The binding site on antibiotic biosynthesis monooxygenase poses a mixed chemical problem. Its helices and loops present nonpolar side chains next to charged groups and exposed backbone, and a binder must cover this surface while compensating any polar group that it takes away from water. The candidate here is a helical minibinder of 86 residues.

Target sequence: MIYEHAELRINPETEEEFLAEFTAATHLLLAAQGCHSVELQASVDTAGIYLLRVGWESLEDHTVVFPGTSQAEVLYKILLAHCLEAPHVVHFSGQDVLNTR

Starting binder sequence: GIKKEIKAKLEALSKKKGLTLEDVLDLFDELWGLLYQMRQQIADAADKIGSGIDKKEYAVKNKEAVYIFMNEVFERFVKIKKLVGQ

Computed backbone of the complex, before any changes:
Amino acid sequence: MIYEHAELRINPETEEEFLAEFTAATHLLLAAQGCHSVELQASVDTAGIYLLRVGWESLEDHTVVFPGTSQAEVLYKILLAHCLEAPHVVHFSGQDVLNTR
Amino acid sequence: GIKKEIKAKLEALSKKKGLTLEDVLDLFDELWGLLYQMRQQIADAADKIGSGIDKKEYAVKNKEAVYIFMNEVFERFVKIKKLVGQ
């Protein structure tokens, strides 16, 4: 299990449209091979900043399988329409290093 | 190849007079098709290797390289979109 963290800077002029479009498209991500969860969380520090957090069975499900899907095309178009900057994407292990069991 | 064609189309888009958001989104749809072709070419080449671990390692390595390139292309699109004032 790994977690994608994508920091999004959303255009304030289209923020309501973004939230509606992304909410409607959430099922596409959940249907993707290896996707276990999708969360979109607003920054409490900076208006217009969001964390998109996606749980994947493996890194390759996100970086190899997902990019070749029609679901990815839809989501990339939503991001292109509303993001002011390219998303900053990093990945974390789902294993808690403080709990090695 | 396809990567050079994509880079050329992005350069041409950034220099277009009267650039609109629709122009940016139309090219995105076209380039997504070209990125899909790159992945199909990798799958075809992997099939010619045959089966087993070597085929899988070839396909994984090269599809990850396409993912990295897709992120580069997306970054270029966002920069070009800023030229439209969006």

Every verdict on binding comes from a prediction of the interface, so structures and outcomes alike are computed rather than measured. Each step makes one substitution in the incumbent, the best binder so far, and is judged against it.

## Step 1: position 77

Problem: What follows from F to Y at position 77, in the binder's third helix?

Solution: Predicted affinity decreases sharply. Binder F77 rests against target L80, whereas the variant cannot be placed reliably on the target. The added hydroxyl may be costly in a nonpolar setting, and F77 stays.

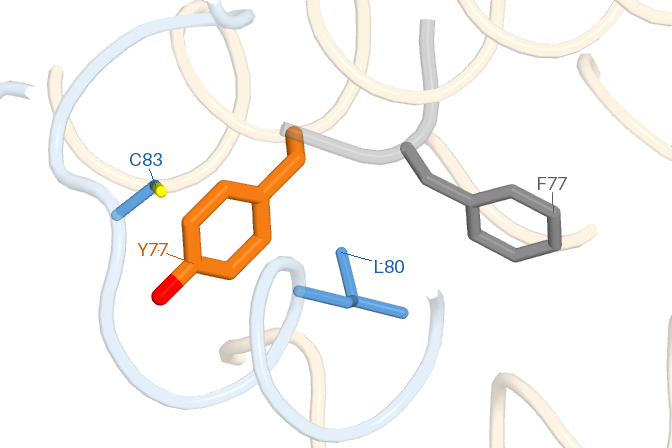
F to Y at position 77 is overlaid on the incumbent's pose, with the old side chain gray, the new one orange and target L80 and C83 blue. These views use one predicted model apiece and draw its polar contacts as dashes; the text counts only contacts that most of the models share.

## Step 2: position 75

Problem: How does the binder fare with E to V at position 75, in helix 3?

Solution: It ranks lower, so E75 remains. The glutamate lies against target A86, and with valine the binding arrangement becomes uncertain. A short, branched side chain may lack the reach, or may suit the helix less well.

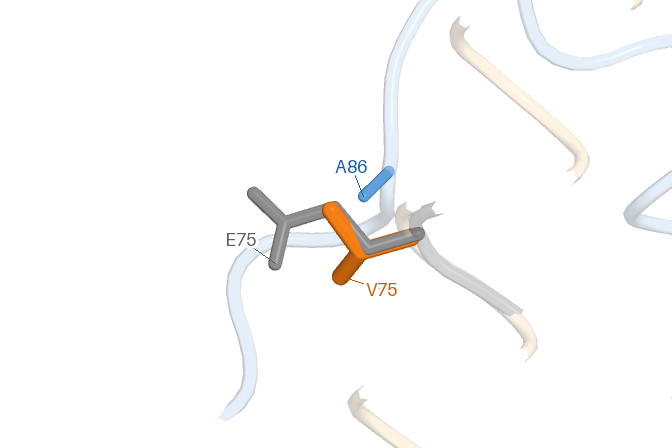
E to V at position 75 is shown with target A86.

## Step 3: position 81

Problem: What is the effect of K to W at position 81, late in binder helix 3?

Solution: It is predicted to impair binding severely and is dropped. Binder K81 donates hydrogen bonds to the backbone of target L80, A81 and C83, while the variant has no dependable placement. A flexible chain tipped with an ammonium group probably suits these carbonyls far better than a rigid, bulky ring.

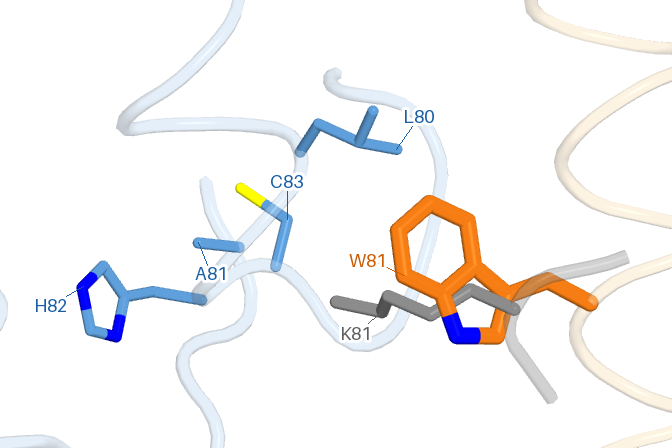
K to W at position 81 is overlaid on the incumbent's pose beside target L80, A81, H82 and C83.

## Step 4: position 29

Problem: What does a charge reversal, D to R at position 29 in binder helix 2, do?

Solution: It is expected to reduce affinity, and D29 is kept. The aspartate sits near the like charge of target E73 but forms a salt bridge with target K77. The variant's geometry is unresolved, though losing that bridge plausibly outweighs any relief from repulsion.

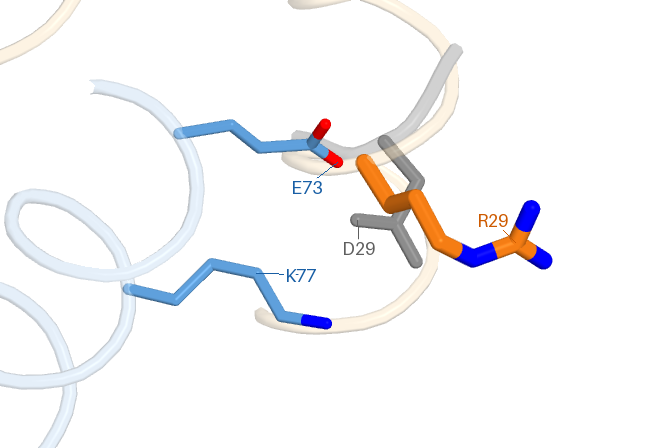
D to R at position 29 appears with target E73 and K77.

## Step 5: position 52

Problem: Where does G to E at position 52, at the start of binder helix 3, leave the design?

Solution: It ranks higher and becomes the incumbent. Neither residue makes lasting contact with the target, although binder R39 gains a contact with target P67. The contacts offer no direct explanation, but glutamate may steady the helix better than flexible glycine.

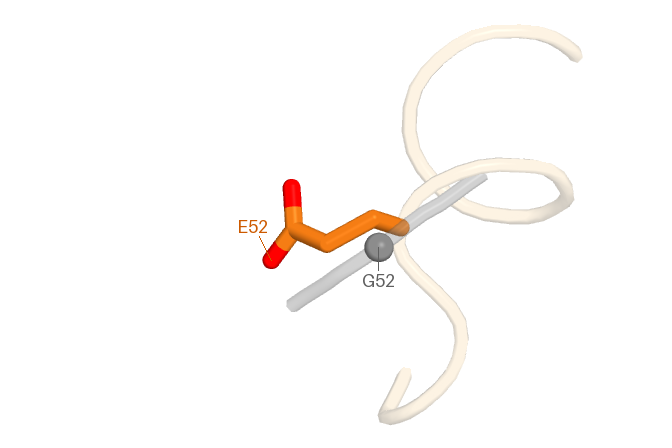
G to E at position 52 is shown, with no target residue near enough to draw.

## Step 6: position 77

Problem: With E52 carried forward in the binder, what comes of F to R at position 77?

Solution: The substitution is predicted to destabilize the complex greatly and is set aside. Phenylalanine offers target L80 a nonpolar face, and the arginine variant yields no trustworthy arrangement. As with tyrosine, a polar group seems poorly suited to this spot.

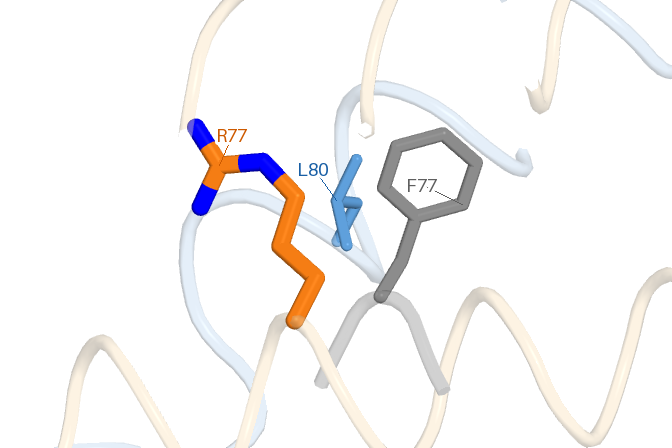
F to R at position 77 is drawn beside target L80.

## Step 7: position 39

Problem: How does R to E at position 39, in binder helix 2, compare with the incumbent?

Solution: Predicted affinity decreases, so R39 stays. Arginine forms a hydrogen bond to the backbone of target V64 and lies along target P67 and G68, while glutamate only grazes them. The likely reason is that glutamate is shorter and cannot donate a hydrogen bond to a carbonyl.

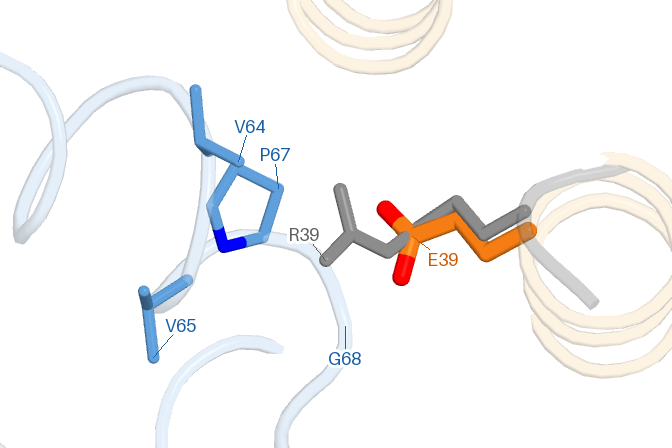
R to E at position 39 is shown with target V64, V65, P67 and G68.

## Step 8: position 64

Problem: What results from E to D at position 64, which shortens an acidic side chain in binder helix 3?

Solution: The variant ranks far lower and is discarded. Binder E64 leans on target V64, but the aspartate version has no reliable bound structure. Since the charge is unchanged, lost reach or aspartate's weaker preference for helices may be responsible.

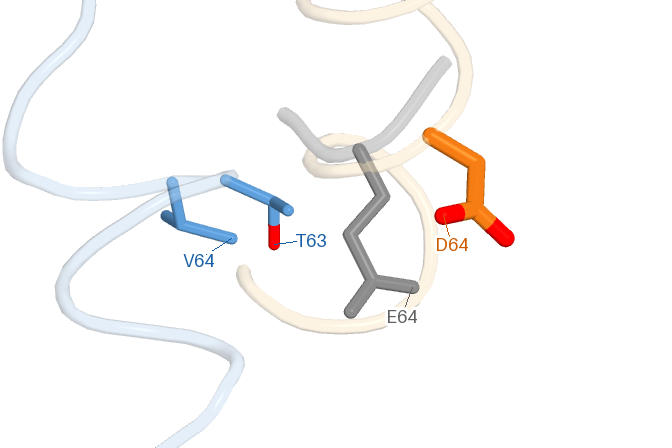
E to D at position 64 appears beside target T63 and V64.

## Step 9: position 77

Problem: What is the effect of F to L at position 77, in binder helix 3?

Solution: Predicted affinity increases greatly, and this variant is the new incumbent. Leucine keeps the contact with target L80. Helix 2 also gains contacts, as binder V24, L25 and F28 meet target L80, A81 and E73, respectively. A smaller side chain that remains nonpolar, unlike tyrosine or arginine, may let the binder settle closer.

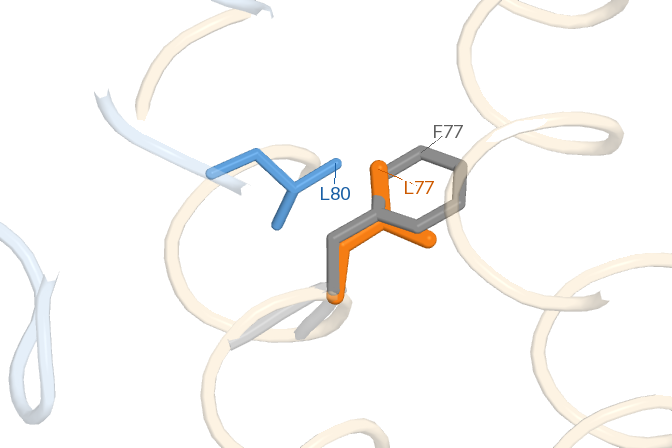
F to L at position 77 is shown with target L80.

## Step 10: position 79

Problem: In a binder now carrying E52 and L77, what follows from K to E at position 79, in helix 3?

Solution: The ranking is about the same, and the incumbent stands. Lysine has no persistent target contact, while glutamate comes near the like charge of target E85. Water may screen the repulsion at this edge of the interface.

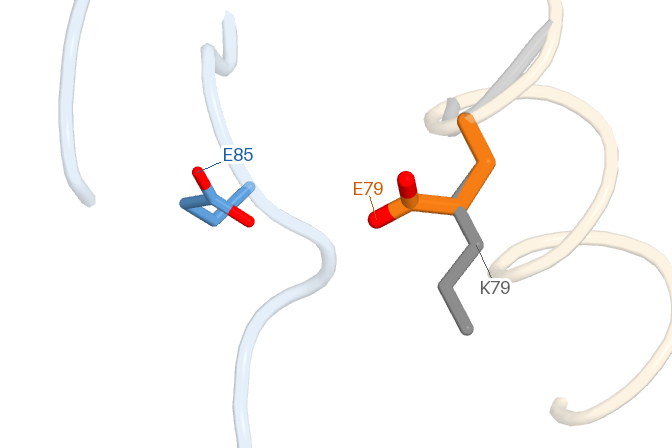
K to E at position 79 is drawn with target E85.

## Step 11: position 35

Problem: How does the design respond to L to F at position 35, in binder helix 2?

Solution: Predicted affinity hardly moves, and L35 is retained. Neither side chain consistently reaches the target. Elsewhere, binder F28, R39 and M70 lose touch with target E73, P67 and Y76, respectively, which suggests that some contacts can go at little cost.

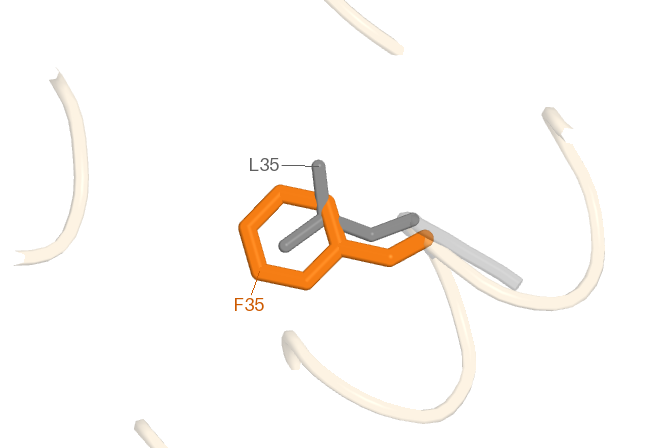
L to F at position 35 is shown, with no target residue within drawing range.

## Step 12: position 67

Problem: What does Y to E at position 67, midway along binder helix 3, do?

Solution: It is expected to reduce affinity sharply and is not kept. Tyrosine covers target T63 and P67, whereas glutamate retains only the T63 contact. Binder R39 also loses target P67, and binder N71 loses its hydrogen bond to target Y76. New contacts from binder Y36 to target G68 and from binder K81 to the backbone of target A81 do not compensate. Aromatic rings often pair well with proline, which may be what glutamate lacks.

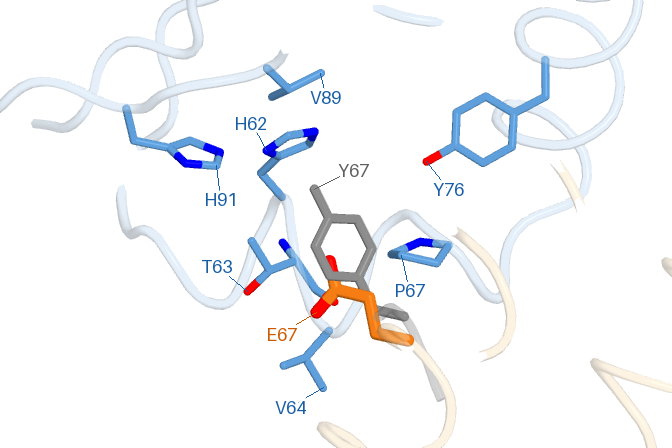
Y to E at position 67 appears among target H62, T63, V64, P67, Y76, V89 and H91.

## Step 13: position 64

Problem: What comes of E to M at position 64, which removes a charge from binder helix 3?

Solution: The two designs rank about level, so E64 stays. In this incumbent glutamate only brushes target T63 and V64, and methionine does the same. Taken with the aspartate result, this suggests that length or helix preference matters more here than charge.

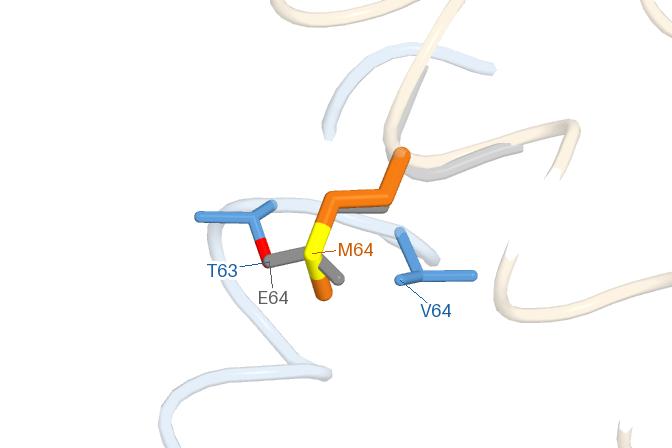
E to M at position 64 is shown beside target T63 and V64.

## Step 14: position 32

Problem: How does the binder fare with W to K at position 32, in helix 2?

Solution: It ranks far lower, and W32 remains. Tryptophan spans target P67, A72, E73 and Y76, whereas lysine touches E73 and forms a hydrogen bond to the P67 backbone. Binder L25 loses target A81, and binder R39 loses target P67 and G68. In exchange, binder Y36 reaches target G68, and binder K81 and K82 bond to the backbone of target A81 and L84. These scattered gains apparently cannot replace a broad aromatic surface.

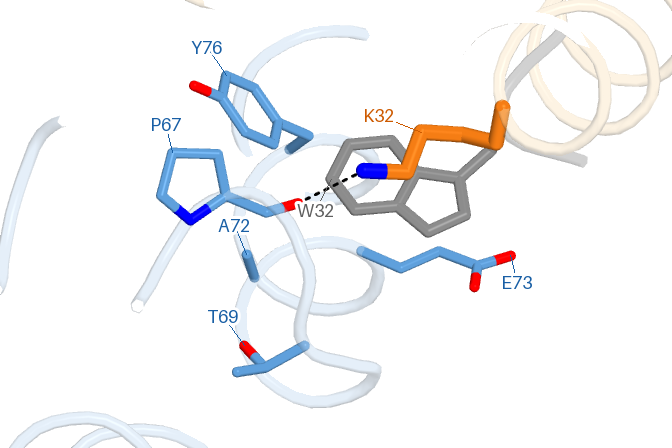
W to K at position 32 is drawn with target P67, T69, A72, E73 and Y76.

## Step 15: position 82

Problem: What results from K to R at position 82, near the end of binder helix 3?

Solution: Predicted binding is essentially unchanged, and the incumbent holds. Lysine skims target L84 and E85, while arginine forms a hydrogen bond to the L84 backbone. Binder K81 also gains one to the backbone of target A81. Such bonds may do little more than replace bonds to water.

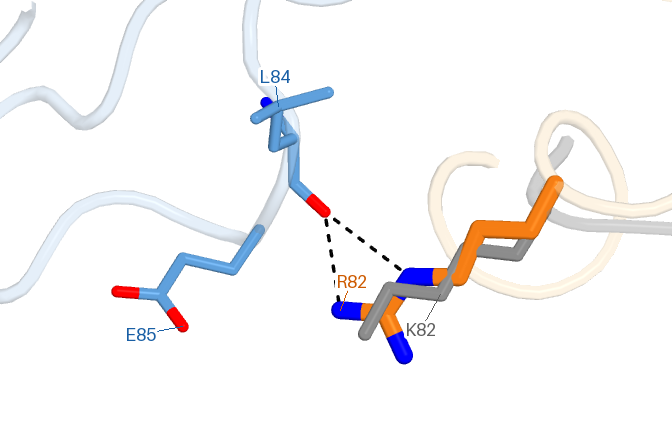
K to R at position 82 appears with target L84 and E85.

## Step 16: position 67

Problem: Where does Y to H at position 67, in binder helix 3, leave the design?

Solution: The substitution is predicted to impair binding and is dropped. Like tyrosine, histidine meets target T63 and P67, but binder R39 loses target P67 and the hydrogen bond between binder N71 and target Y76 disappears. The smaller, more polar ring seems to fill tyrosine's role only partly.

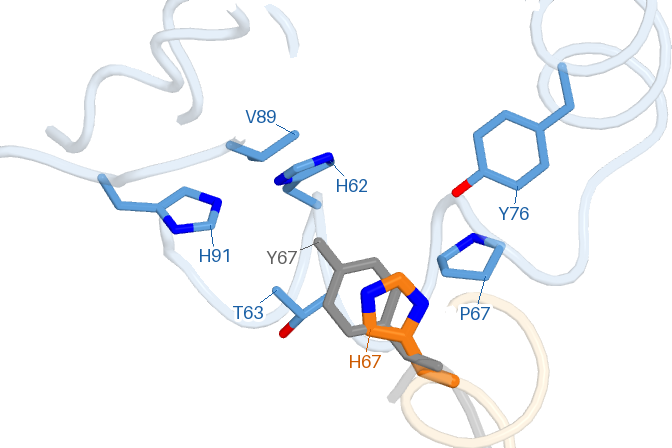
Y to H at position 67 is shown among target H62, T63, P67, Y76, V89 and H91.

## Step 17: position 67

Problem: What follows from Y to V at position 67, in the same helix?

Solution: Predicted affinity decreases, so Y67 stays. Valine keeps the contact with target P67 but gives up target T63. Binder W32 also loses target P67 and A72, and binder R39 loses target P67. Nonpolar character alone appears insufficient without the reach of a large ring.

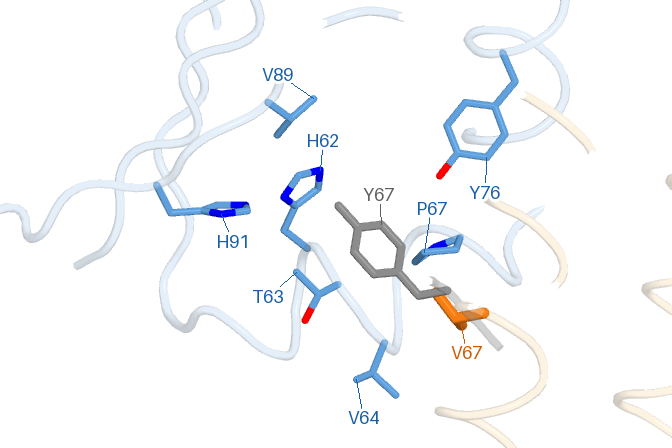
Y to V at position 67 is drawn among target H62, T63, V64, P67, Y76, V89 and H91.

## Step 18: position 51

Problem: What is the effect of S to D at position 51, in the binder loop before helix 3?

Solution: The ranking shows no clear change, and S51 is kept. Neither residue engages the target steadily, so the added charge probably just faces solvent.

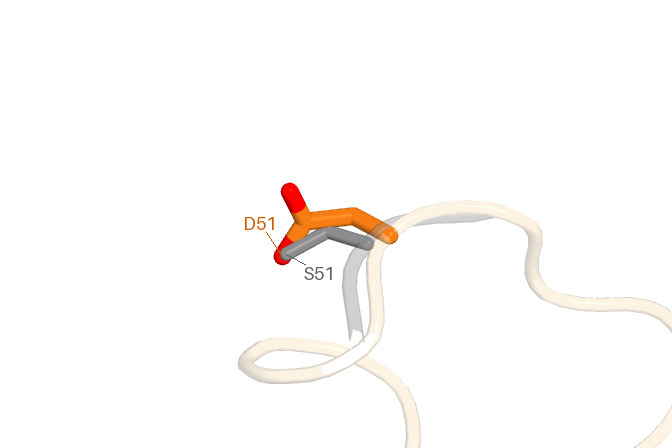
S to D at position 51 is shown, with no target residue close enough to include.

## Step 19: position 74

Problem: How does F to Y at position 74, in binder helix 3, compare with the incumbent?

Solution: It is predicted to destabilize the complex severely and is discarded. Binder F74 nestles among target Y76, L79, L80 and P87, while the variant cannot be positioned with confidence. This largely nonpolar pocket may offer a hydroxyl neither room nor a partner.

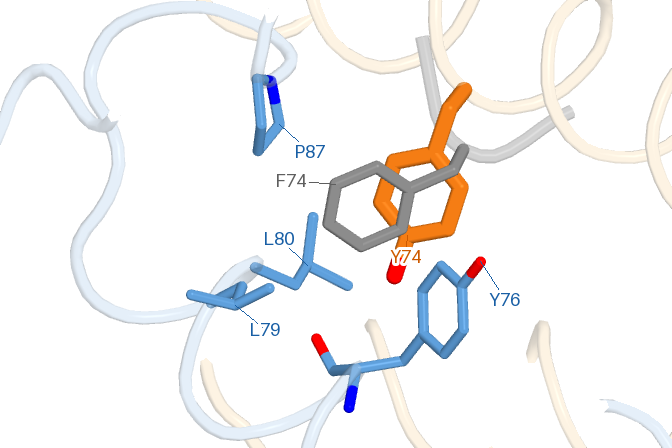
F to Y at position 74 is overlaid on the incumbent's pose with target Y76, L79, L80 and P87.

## The resulting design

The best design of the series carries G to E at position 52 and F to L at position 77. It ranks far higher than the start, and its interface is predicted with confidence.

Final binder sequence: GIKKEIKAKLEALSKKKGLTLEDVLDLFDELWGLLYQMRQQIADAADKIGSEIDKKEYAVKNKEAVYIFMNEVFERLVKIKKLVGQ

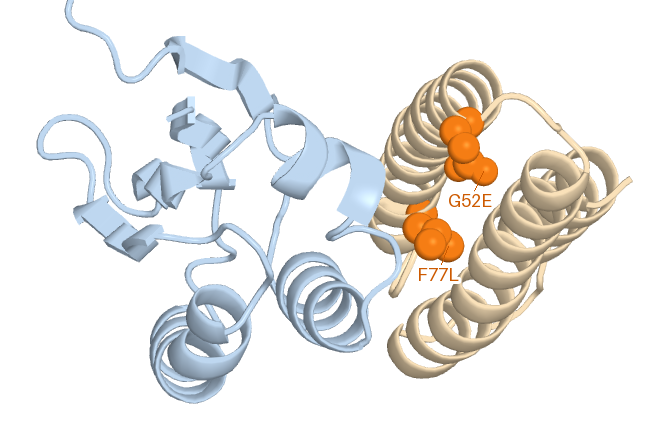
The whole final complex is shown with the target pale blue, the binder pale orange and the side chains that differ from the start as orange spheres.

## What this target wants

The predictions favor a closely fitted nonpolar center. On the binder, this means large aromatics at W32 and Y67 around target P67, phenylalanine at 74 in the pocket by target Y76 and L80, and leucine at 77. Binder V24, L25, F28, M70 and V78 extend this surface and N71 bonds to target Y76, though none of these is tested by substitution.

Around that center, the predictions favor long hydrogen bond donors at binder R39 and K81 facing target backbone, and an acid at binder 29 facing target K77. Side chains that suit a helix are preferred at binder positions 52 and 75 (glutamate) and 64 (glutamate or methionine). The substitutions tried at binder 35, 51, 79 and 82 make little difference.

The binder changes to avoid, by these predictions, are a hydroxyl at 74 or 77, a charge at 32, 67 or 77, smaller side chains at 64, 67 or 75, charge reversal at 29 or 39, and a bulky ring at 81.